Biochemist: The target is a glutathione S-transferase C-terminal domain-containing protein from Pseudomonadota.
Target sequence: MAYMVAFEIHPLNNLRVLNRLGTQFDADDDAVAQWFVHWVTATFDPLEAMLAGSRETGQFCHGDAPTLADICLYSQIWNNQRFSIPIETWPTIARIFSDLDGLPGFRNAAPPNQPDAE
Starting binder, an 84-residue minibinder: SSFFEELAEEFLSALKKYSDYSEEELERAEEEFLEAFEDLLEENGGPEDEDEAIAVLVRAFIKFFSRNPGLPTNPLFFLALLAA

Computed backbone of the complex, before any changes:
């Protein structure tokens, strides 16, 4: 059947399809959460190994000053909280997040500290 | 162009290089990111100092990632951002 265009959607594209279905067709929130947890784990496990093993890792992802990588990591971790993913699974990432959260710019951006915290 | 425009350009370049998004999906992601960034700047009336500027930028990224929950999906994406 020509509907098998979805068959060409790879596993990463399945997450994008699930997100659209959730907004348009009210798909099961559990299914979206399970896909989200899967992909976060698949990304963060090797990222943790790289950060823990790299001599370039300092207070932050690369040395002792935050970069775009730290901004993206900080932002992703806050979105992980929507799905109750424990950050303690990744100790180096958890330490970097804690150090970033100590910076005024990052802390002020955190969802709980915004005027419209929904 | 400003510091924030340069960072946005670097981020979108990394998405193009390390994601499996189609060209159409990348264009939509770019539009969505820039819209979120502009909306936050307008709401705050522009940043007063460096810490406020950082907060606006981080809020834009948080908003973008909440709408694209599968990103980033490649750990090399994060490390490439550090190398740039």
């Amino acid at each position: 059947m020509a509907y098998m265009v979805a068959f060409e959607i790879h596993p990463l594209n399945n997450l994008r399809v699930l997100n659209r279905l959730g907004t348009q067709f009210d798909a099961d929130d559990d299914a979206v959460a399970q896909w989200f947890v899967h992909w976060v784990t698949a990304t963060f496990d090797p990222l943790e190994a790289m950060l823990a093993g790299s001599r370039e890792t300092g207070q932050f992802c690369h040395g002792d000053a935050p970069t775009l990588a730290d901004i993206c990591l900080y932002s992703q971790i806050w979105n992980n909280q929507r799905f109750s993913i424990p950050i303690e699974t990744w100790p180096t990432i958890a330490r970097i997040f804690s150090d970033l959260d100590g910076l005024p710019g990052f802390r002020n951006a955190a969802p709980p500290n915004q005027p419209d915290a929904e | 162009s400003s510091f924030f425009e340069e960072l946005a350009e670097e981020f979108l370049s990394a998405l193009k290089k390390y994601s499996d998004y189609s060209e159409e999906e990348l264009e939509r992601a770019e539009e969505e990111f820039l819209e979120a960034f502009e909306d936050l700047l307008e709401e705050n009336g522009g940043p007063e100092d460096e810490d406020e500027a950082i907060a606006v930028l981080v809020r834009a990224f948080i908003k973008f990632f909440s709408r694209n929950p599968g990103l980033p999906t490649n750990p090399l994406f994060f490390l490439a951002l550090l190398a740039a």
Everything discussed here, structures and outcomes alike, is computed; no assay has tested any of it. Take Y21H/L82N first, with Y21 in a loop and L82 in helix 4. Any predicted binding benefit?

Structural biologist: No benefit, no harm, by prediction. The baseline stays as the start. Y21 leaves the target's R16 and, as histidine, only grazes I9. At 82, leucine sits against C61, while asparagine sits against H62. Position 82 lies by both a greasy and a polar neighbor, which may be why a polar side chain is tolerated in this pair.

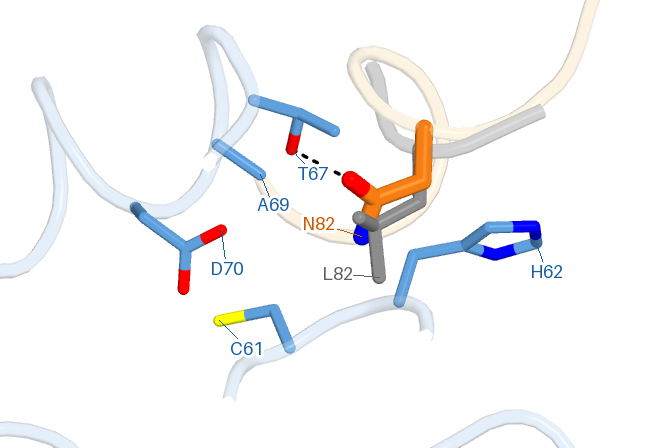
Close-up of L82N, old side chain gray and new one orange, near the target's C61 and H62 in blue. Here and below, any dashes link polar atoms that lie close in one sampled model; a bond that most other predictions lack is treated as absent in the text.

Biochemist: Next, E10M/D20E/R59D, in helix 1, a loop and helix 3. Would these be expected to raise or lower predicted binding?

Structural biologist: The prediction is that they lower it, and by a lot. The baseline holds. In it, E10 lies against L68, D20 against L12, and R59 against A109 and Q114. The model finds no reliable placement for the new design, so its contacts can't be read. Reversing the charge at R59, in a region that includes the target's acidic D116, may contribute, but the three changes aren't separated.

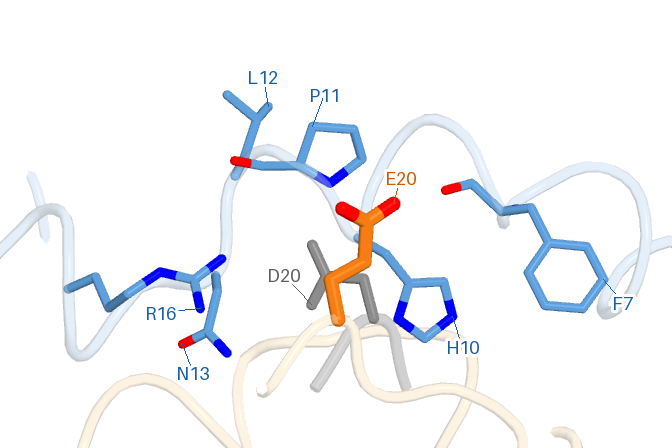
Close-up of D20E, with the target's L12, N13 and R16 among the residues drawn.

Biochemist: Now D51Q/F61E, both in helix 3. How does predicted affinity change?

Structural biologist: Predicted affinity falls, so the baseline is unchanged. F61 rests on L68, I71 and C72; glutamate gives those up for a hydrogen bond to S75. At 51, contact with P104 gives way to faint touches on L103 and G105. A charged side chain probably suits the greasy patch under 61 poorly, though D51Q may share the blame.

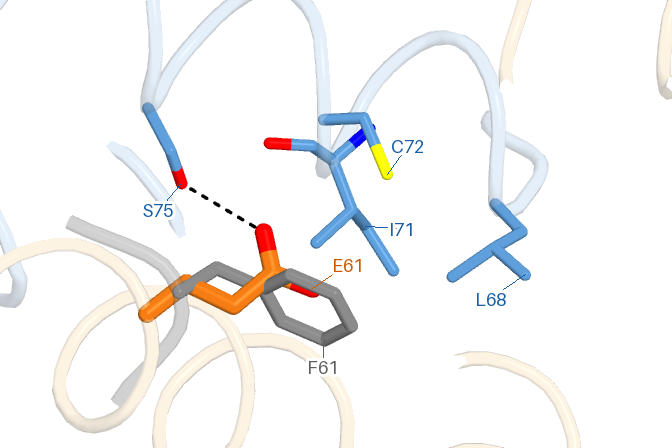
Close-up of F61E beside the target's L68, I71, C72 and S75.

Biochemist: R59Q/F61H/L81F changes two helix 3 positions and one in helix 4. Better, worse or tie?

Structural biologist: Worse, by a wide predicted margin, and not carried forward. The baseline has R59 on A109 and Q114, F61 on L68, I71 and C72, and L81 on L68, A69 and C72. No dependable pose emerges for the new design. Histidine is more polar than phenylalanine, which may hurt at 61, but the trio can't be untangled.

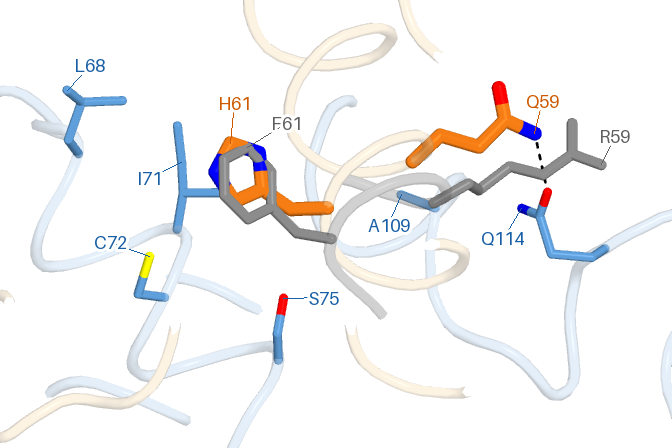
Close-up of F61H and R59Q, with the target's L68, I71, C72, S75, A109 and Q114.

Biochemist: D51A, alone, in helix 3. Any predicted benefit?

Structural biologist: None; it's a predicted liability, and the baseline stays. D51 sits against P104, whereas alanine makes only slight contact with P104 and G105. The smaller side chain probably covers less of the target. D20 gains hydrogen bonds to N14 and R16, but E10 loses L68 and F65 loses Q76.

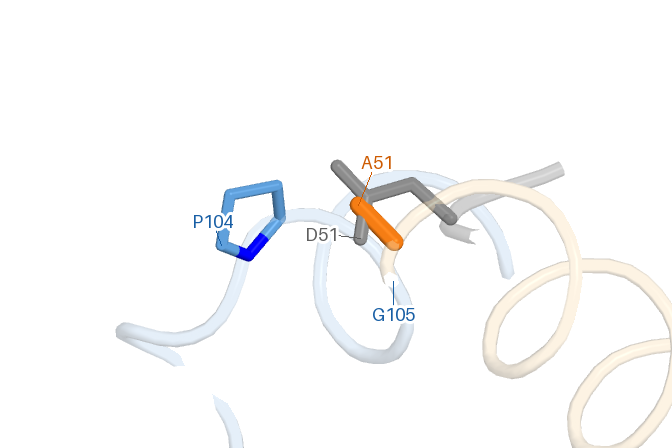
Close-up of D51A beside the target's P104 and G105.

Biochemist: L26A, also alone, in helix 2. Would you expect it to raise or lower predicted binding?

Structural biologist: Predicted binding goes down, and the baseline remains. Neither side chain has a steady target contact, so the interface doesn't directly explain the result. Alanine is smaller, and may support the binder's own fold less well. Elsewhere, D20 gains contact with H10, while S66 loses its backbone hydrogen bond to the target's R82.

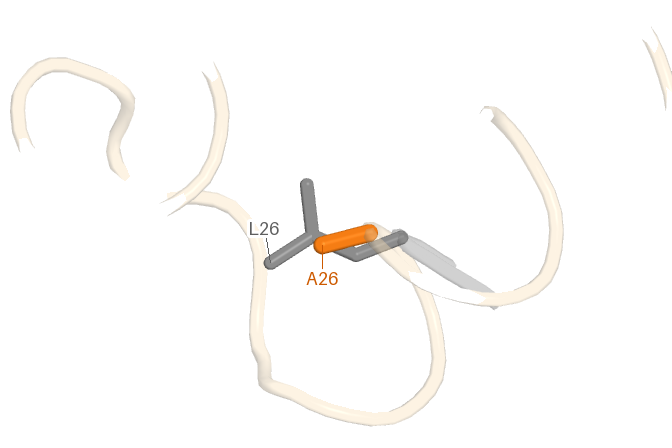
Close-up of L26A, where no target residue is close enough to be drawn.

Biochemist: E23P/F61I/S66R: one change in helix 2, two in helix 3. What happens to predicted affinity?

Structural biologist: Predicted affinity rises, and this design becomes the baseline. Position 23 has no steady target contact before or after. I61 drops L68 and I71, keeps C72 and adds S75. S66's backbone hydrogen bond to target R82 is replaced by an arginine near that same arginine, a pairing of like charges that looks unhelpful. Isoleucine does keep 61 greasy, which probably suits C72, but the gain belongs to the set.

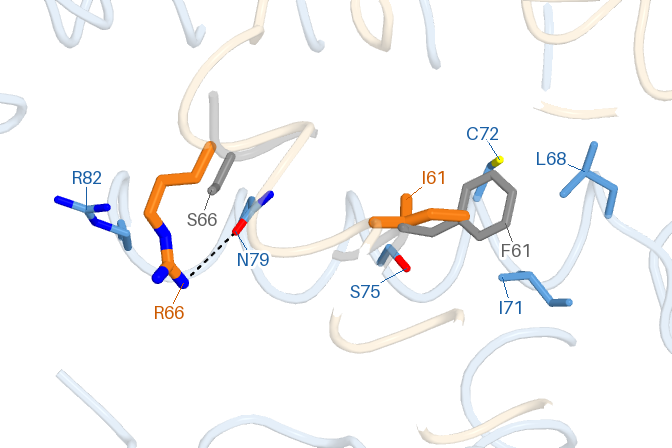
Close-up of F61I and S66R, with the target's C72, S75, N79 and R82 among the residues drawn.

Biochemist: On that baseline, L7T/L82M, in helices 1 and 4. Better, worse or tie?

Structural biologist: Better, by prediction, and it's carried forward. T7 settles against L68, where L7 only brushed L68 and I71. M82 keeps L47 and A69, gives up M50, L51 and C61, and gains a backbone hydrogen bond to H62. Methionine probably works here because it is still greasy, though the two changes aren't tested apart.

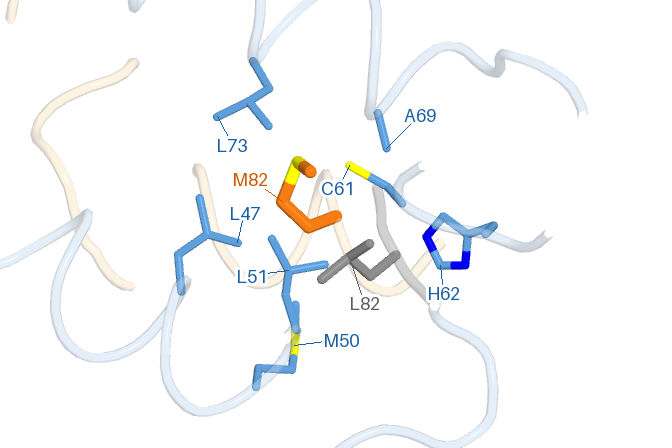
Close-up of L82M near the target's L47, H62 and A69.

Biochemist: I62K/P75V, in helices 3 and 4. Any predicted benefit?

Structural biologist: None; it's a large predicted liability, so the baseline holds. I62 touches S75 and P111 and makes a backbone hydrogen bond to N79, while P75 touches A42 and T43. With both changed, the model can't settle the binder's position. Lysine's charge is a plausible problem at a spot that isoleucine fills, but P75V could matter too.

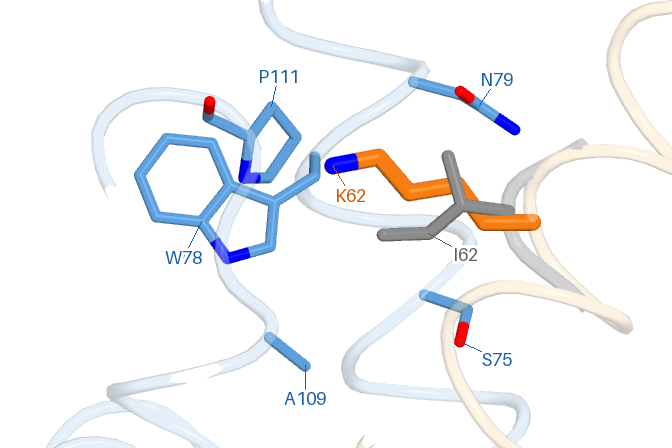
Close-up of I62K, laid onto the earlier design's pose, near the target's S75, W78 and P111.

Biochemist: L79M, on its own in helix 4. Would it be expected to raise or lower predicted binding?

Structural biologist: Neither; predicted binding is about unchanged, and the baseline stays. Leucine meets P46 and L47; methionine meets P46 and M50. One greasy side chain replaces another, which probably explains the even result. L71's contact with the target's L15 is lost.

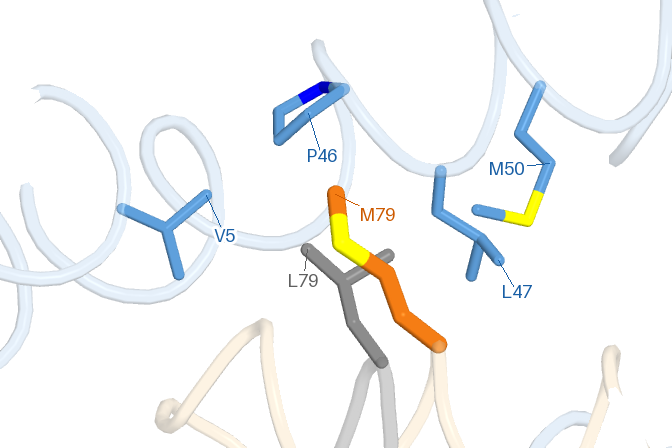
Close-up of L79M beside the target's P46, L47 and M50.

Biochemist: E25D/I54V, in helices 2 and 3. Describe the change in predicted affinity.

Structural biologist: Predicted affinity holds steady, and the baseline is kept. D25 retains the salt bridge with the target's R16, and V54 still covers G105 and F106. Each change preserves the character of its side chain, charge at 25 and grease at 54, which likely accounts for the tie.

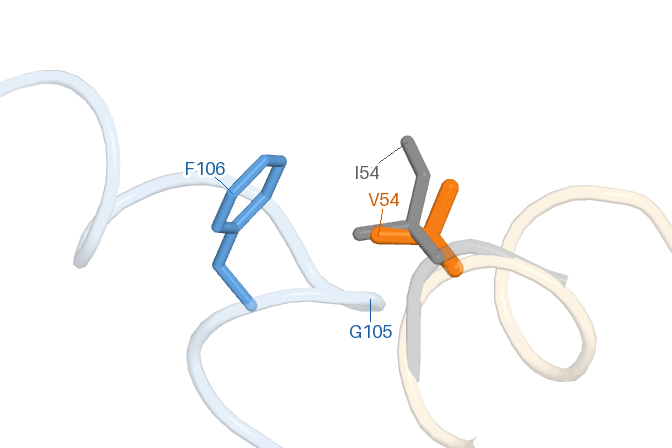
Close-up of I54V against the target's G105 and F106.

Biochemist: S22A/R59W, in a loop and helix 3. Which tag: better, worse or tie?

Structural biologist: Worse, by prediction, so the baseline doesn't move. R59 contacts A109, hydrogen-bonds to Q114 and forms a salt bridge with D116. Tryptophan only skims A109 and Q114, and having no charge it can't replace the salt bridge, a likely cost. Position 22 has just a faint contact either way, with R16 before and L12 after.

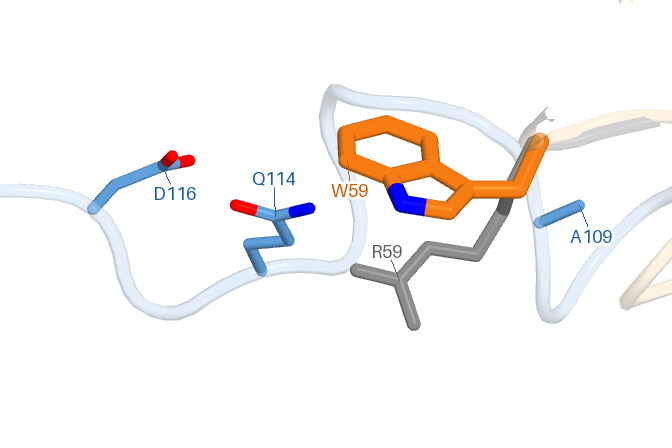
Close-up of R59W near the target's A109, Q114 and D116.

Biochemist: E25V/L57Y/I61L: one change in helix 2, two in helix 3. Any predicted benefit?

Structural biologist: None, and the predicted harm is large; the baseline remains. V25 loses the salt bridge with R16, as an uncharged residue must. Y57 keeps I71 and adds L68, and L61 trades S75 for I71 while keeping C72. The binder also shifts on the target, so the loss can't be pinned to one change.

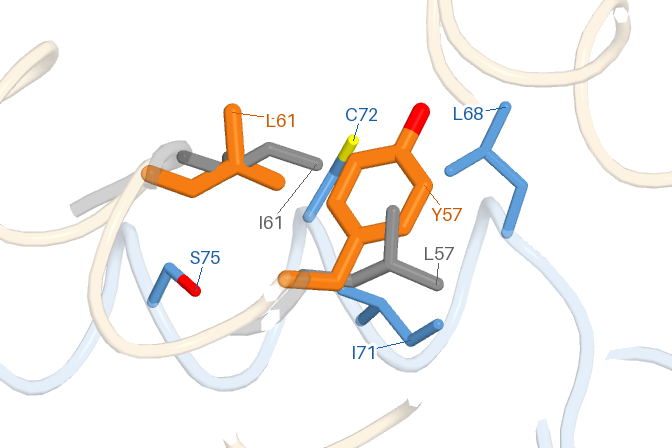
Close-up of I61L and L57Y, with the target's L68, I71, C72 and S75.

Biochemist: F3I/D51Y/I61Q, in helix 1 and twice in helix 3. Would predicted binding go up or down?

Structural biologist: Predicted binding goes down, and a long way; the baseline stands. F3 lightly touches P66 and I71, D51 sits on P104, and I61 sits on C72 and S75. No trustworthy pose replaces that arrangement. Polar glutamine may be a poor fit at 61, but it comes with two other changes.

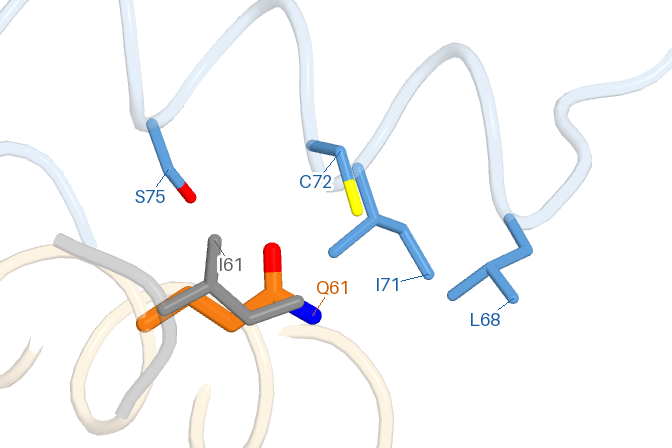
Close-up of I61Q beside the target's L68, I71, C72 and S75.

Biochemist: E10V/F65H/F78N, in helices 1, 3 and 4. What about predicted affinity?

Structural biologist: Predicted affinity falls sharply, leaving the baseline in place. E10 touches L68, F65 covers C72 and Q76, and F78 reaches T43, L47 and C72. The changed design has no pose firm enough to interpret. Swapping two phenylalanines for more polar side chains probably weakens the greasy contact, though the shares are unknown.

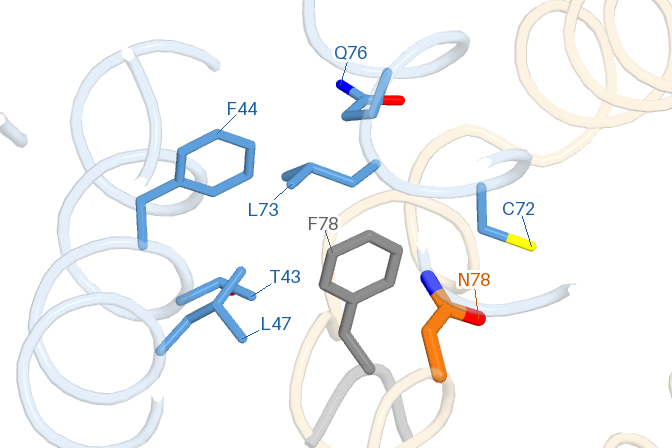
Close-up of F78N, laid onto the earlier design's pose, near the target's T43, L47 and C72.

Biochemist: G70D, alone, in the loop before helix 4. Better, worse or tie?

Structural biologist: Better, by prediction, and it becomes the baseline. G70 offers a backbone hydrogen bond to N19. D70 instead contacts L15 and R16 and forms a salt bridge with R16. That pairing of opposite charges is the likely reason, and it seems to outweigh Y21's lost contacts with L15 and N19.

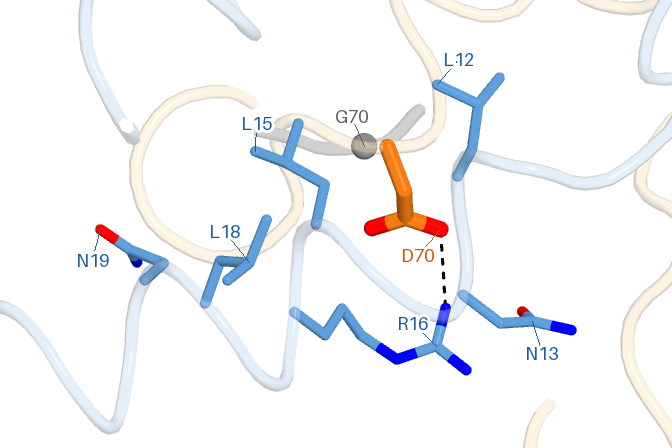
Close-up of G70D with the target's L15, R16 and N19.

Biochemist: D51Y/F78Y, in helices 3 and 4. Any predicted benefit over that?

Structural biologist: None; a predicted liability, so the baseline stays. Y51 keeps P104 and adds G105. Y78 keeps T43, L47 and C72, swapping F44 for L73. Nearby, L79 loses P46 and L47, and M82 loses A69. Tyrosine's added polarity may not suit position 78, but the contacts don't settle which change matters.

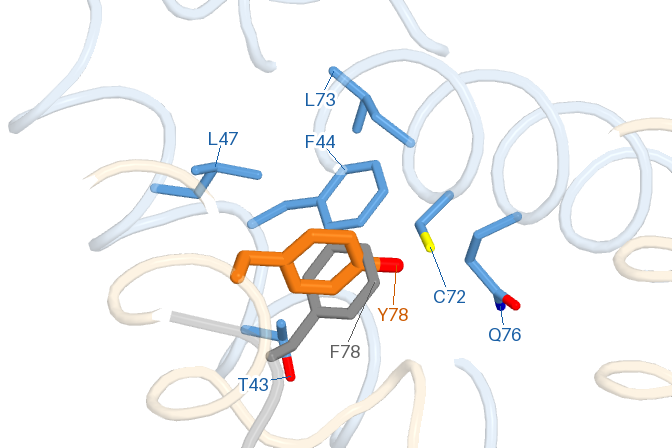
Close-up of F78Y near the target's T43, F44, L47, C72 and L73.

Biochemist: I62N/R66E/A83M, two in helix 3 and one in helix 4. Is predicted binding raised or lowered?

Structural biologist: Lowered, by a large predicted margin; the baseline is kept. I62 loses W78, P111 and its backbone hydrogen bond to N79, and N62 has only a hydrogen bond to S75. E66 finds no steady partner, despite the target's R82 being near R66 before. A83 and M83 both make only light contact. The pose moves, and polar asparagine giving up greasy contact is one plausible factor.

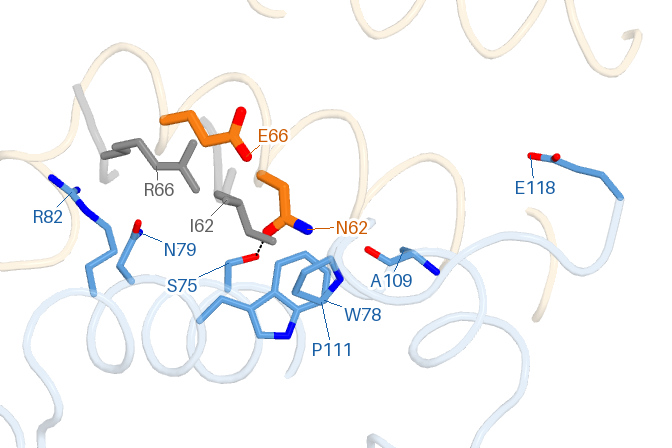
Close-up of I62N and R66E, with the target's S75, W78, N79, R82 and P111 among the residues drawn.

Biochemist: And F11Y/P75L/A83L, in helix 1 and twice in helix 4. How does predicted affinity respond?

Structural biologist: Predicted affinity falls a long way, and the baseline is retained. Y11 keeps C72 but loses L68. L75 moves from A42 and T43 to Q76, and L83 presses on M50. The binder shifts, and D51 loses P104 while I61 loses C72. Larger side chains at 75 and 83 may force that movement, though the changes aren't separated.

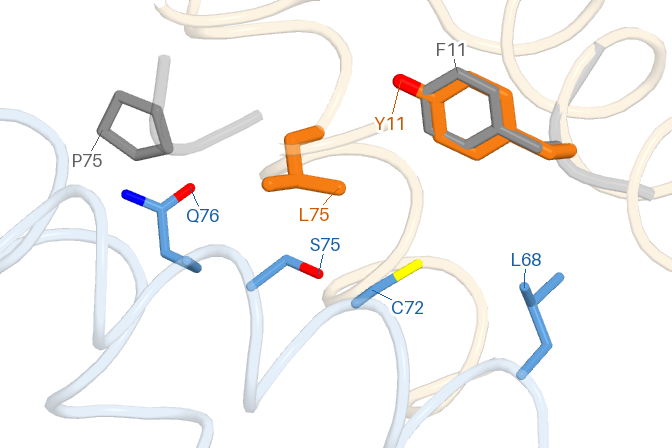
Close-up of P75L and F11Y, the old binder laid onto the new pose, with the target's L68, C72, S75 and Q76.

Biochemist: So which design is the overall best?

Structural biologist: The G70D design, which also carries L7T, E23P, F61I, S66R and L82M. It is predicted to bind far better than the start.
Best design: SSFFEETAEEFLSALKKYSDYSPEELERAEEEFLEAFEDLLEENGGPEDEDEAIAVLVRAIIKFFRRNPDLPTNPLFFLALMAA

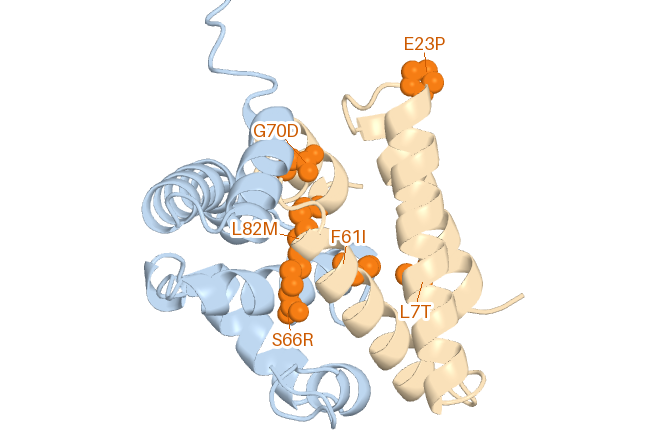
The whole final complex, target pale blue and binder pale orange, with the side chains that differ from the start as orange spheres.

Biochemist: What does this target want from a binder?

Structural biologist: The predictions favor a greasy center with charged edges. In the center, V58, I61, I62 and F65 of helix 3 and F78 and L81 of helix 4 cover a surface that includes the target's L47, L68, I71 and C72. Keep these side chains greasy. Glutamate, histidine and glutamine at 61, lysine and asparagine at 62, and asparagine at 78 all appear in designs with lower predicted affinity, though always alongside other changes. Grease alone isn't enough: I61L also sits in a losing set.

At the edges, charge should match. An acid at 70 is the clearest predicted gain, since G70D is tested alone, and an acid at 25 also pairs with the target's R16; aspartate serves there as well as glutamate. Arginine at 59 suits Q114 and D116, and every design that replaces it is predicted to do worse.

Keep D51, since alanine alone costs predicted affinity, and keep L26, even without a contact to explain it. Position 79 accepts leucine or methionine. Methionine at 82 and arginine at 66 belong to favored sets, so their own contributions stay uncertain. P75 is best left alone for now: both designs that change it fall in the predictions, but neither isolates it.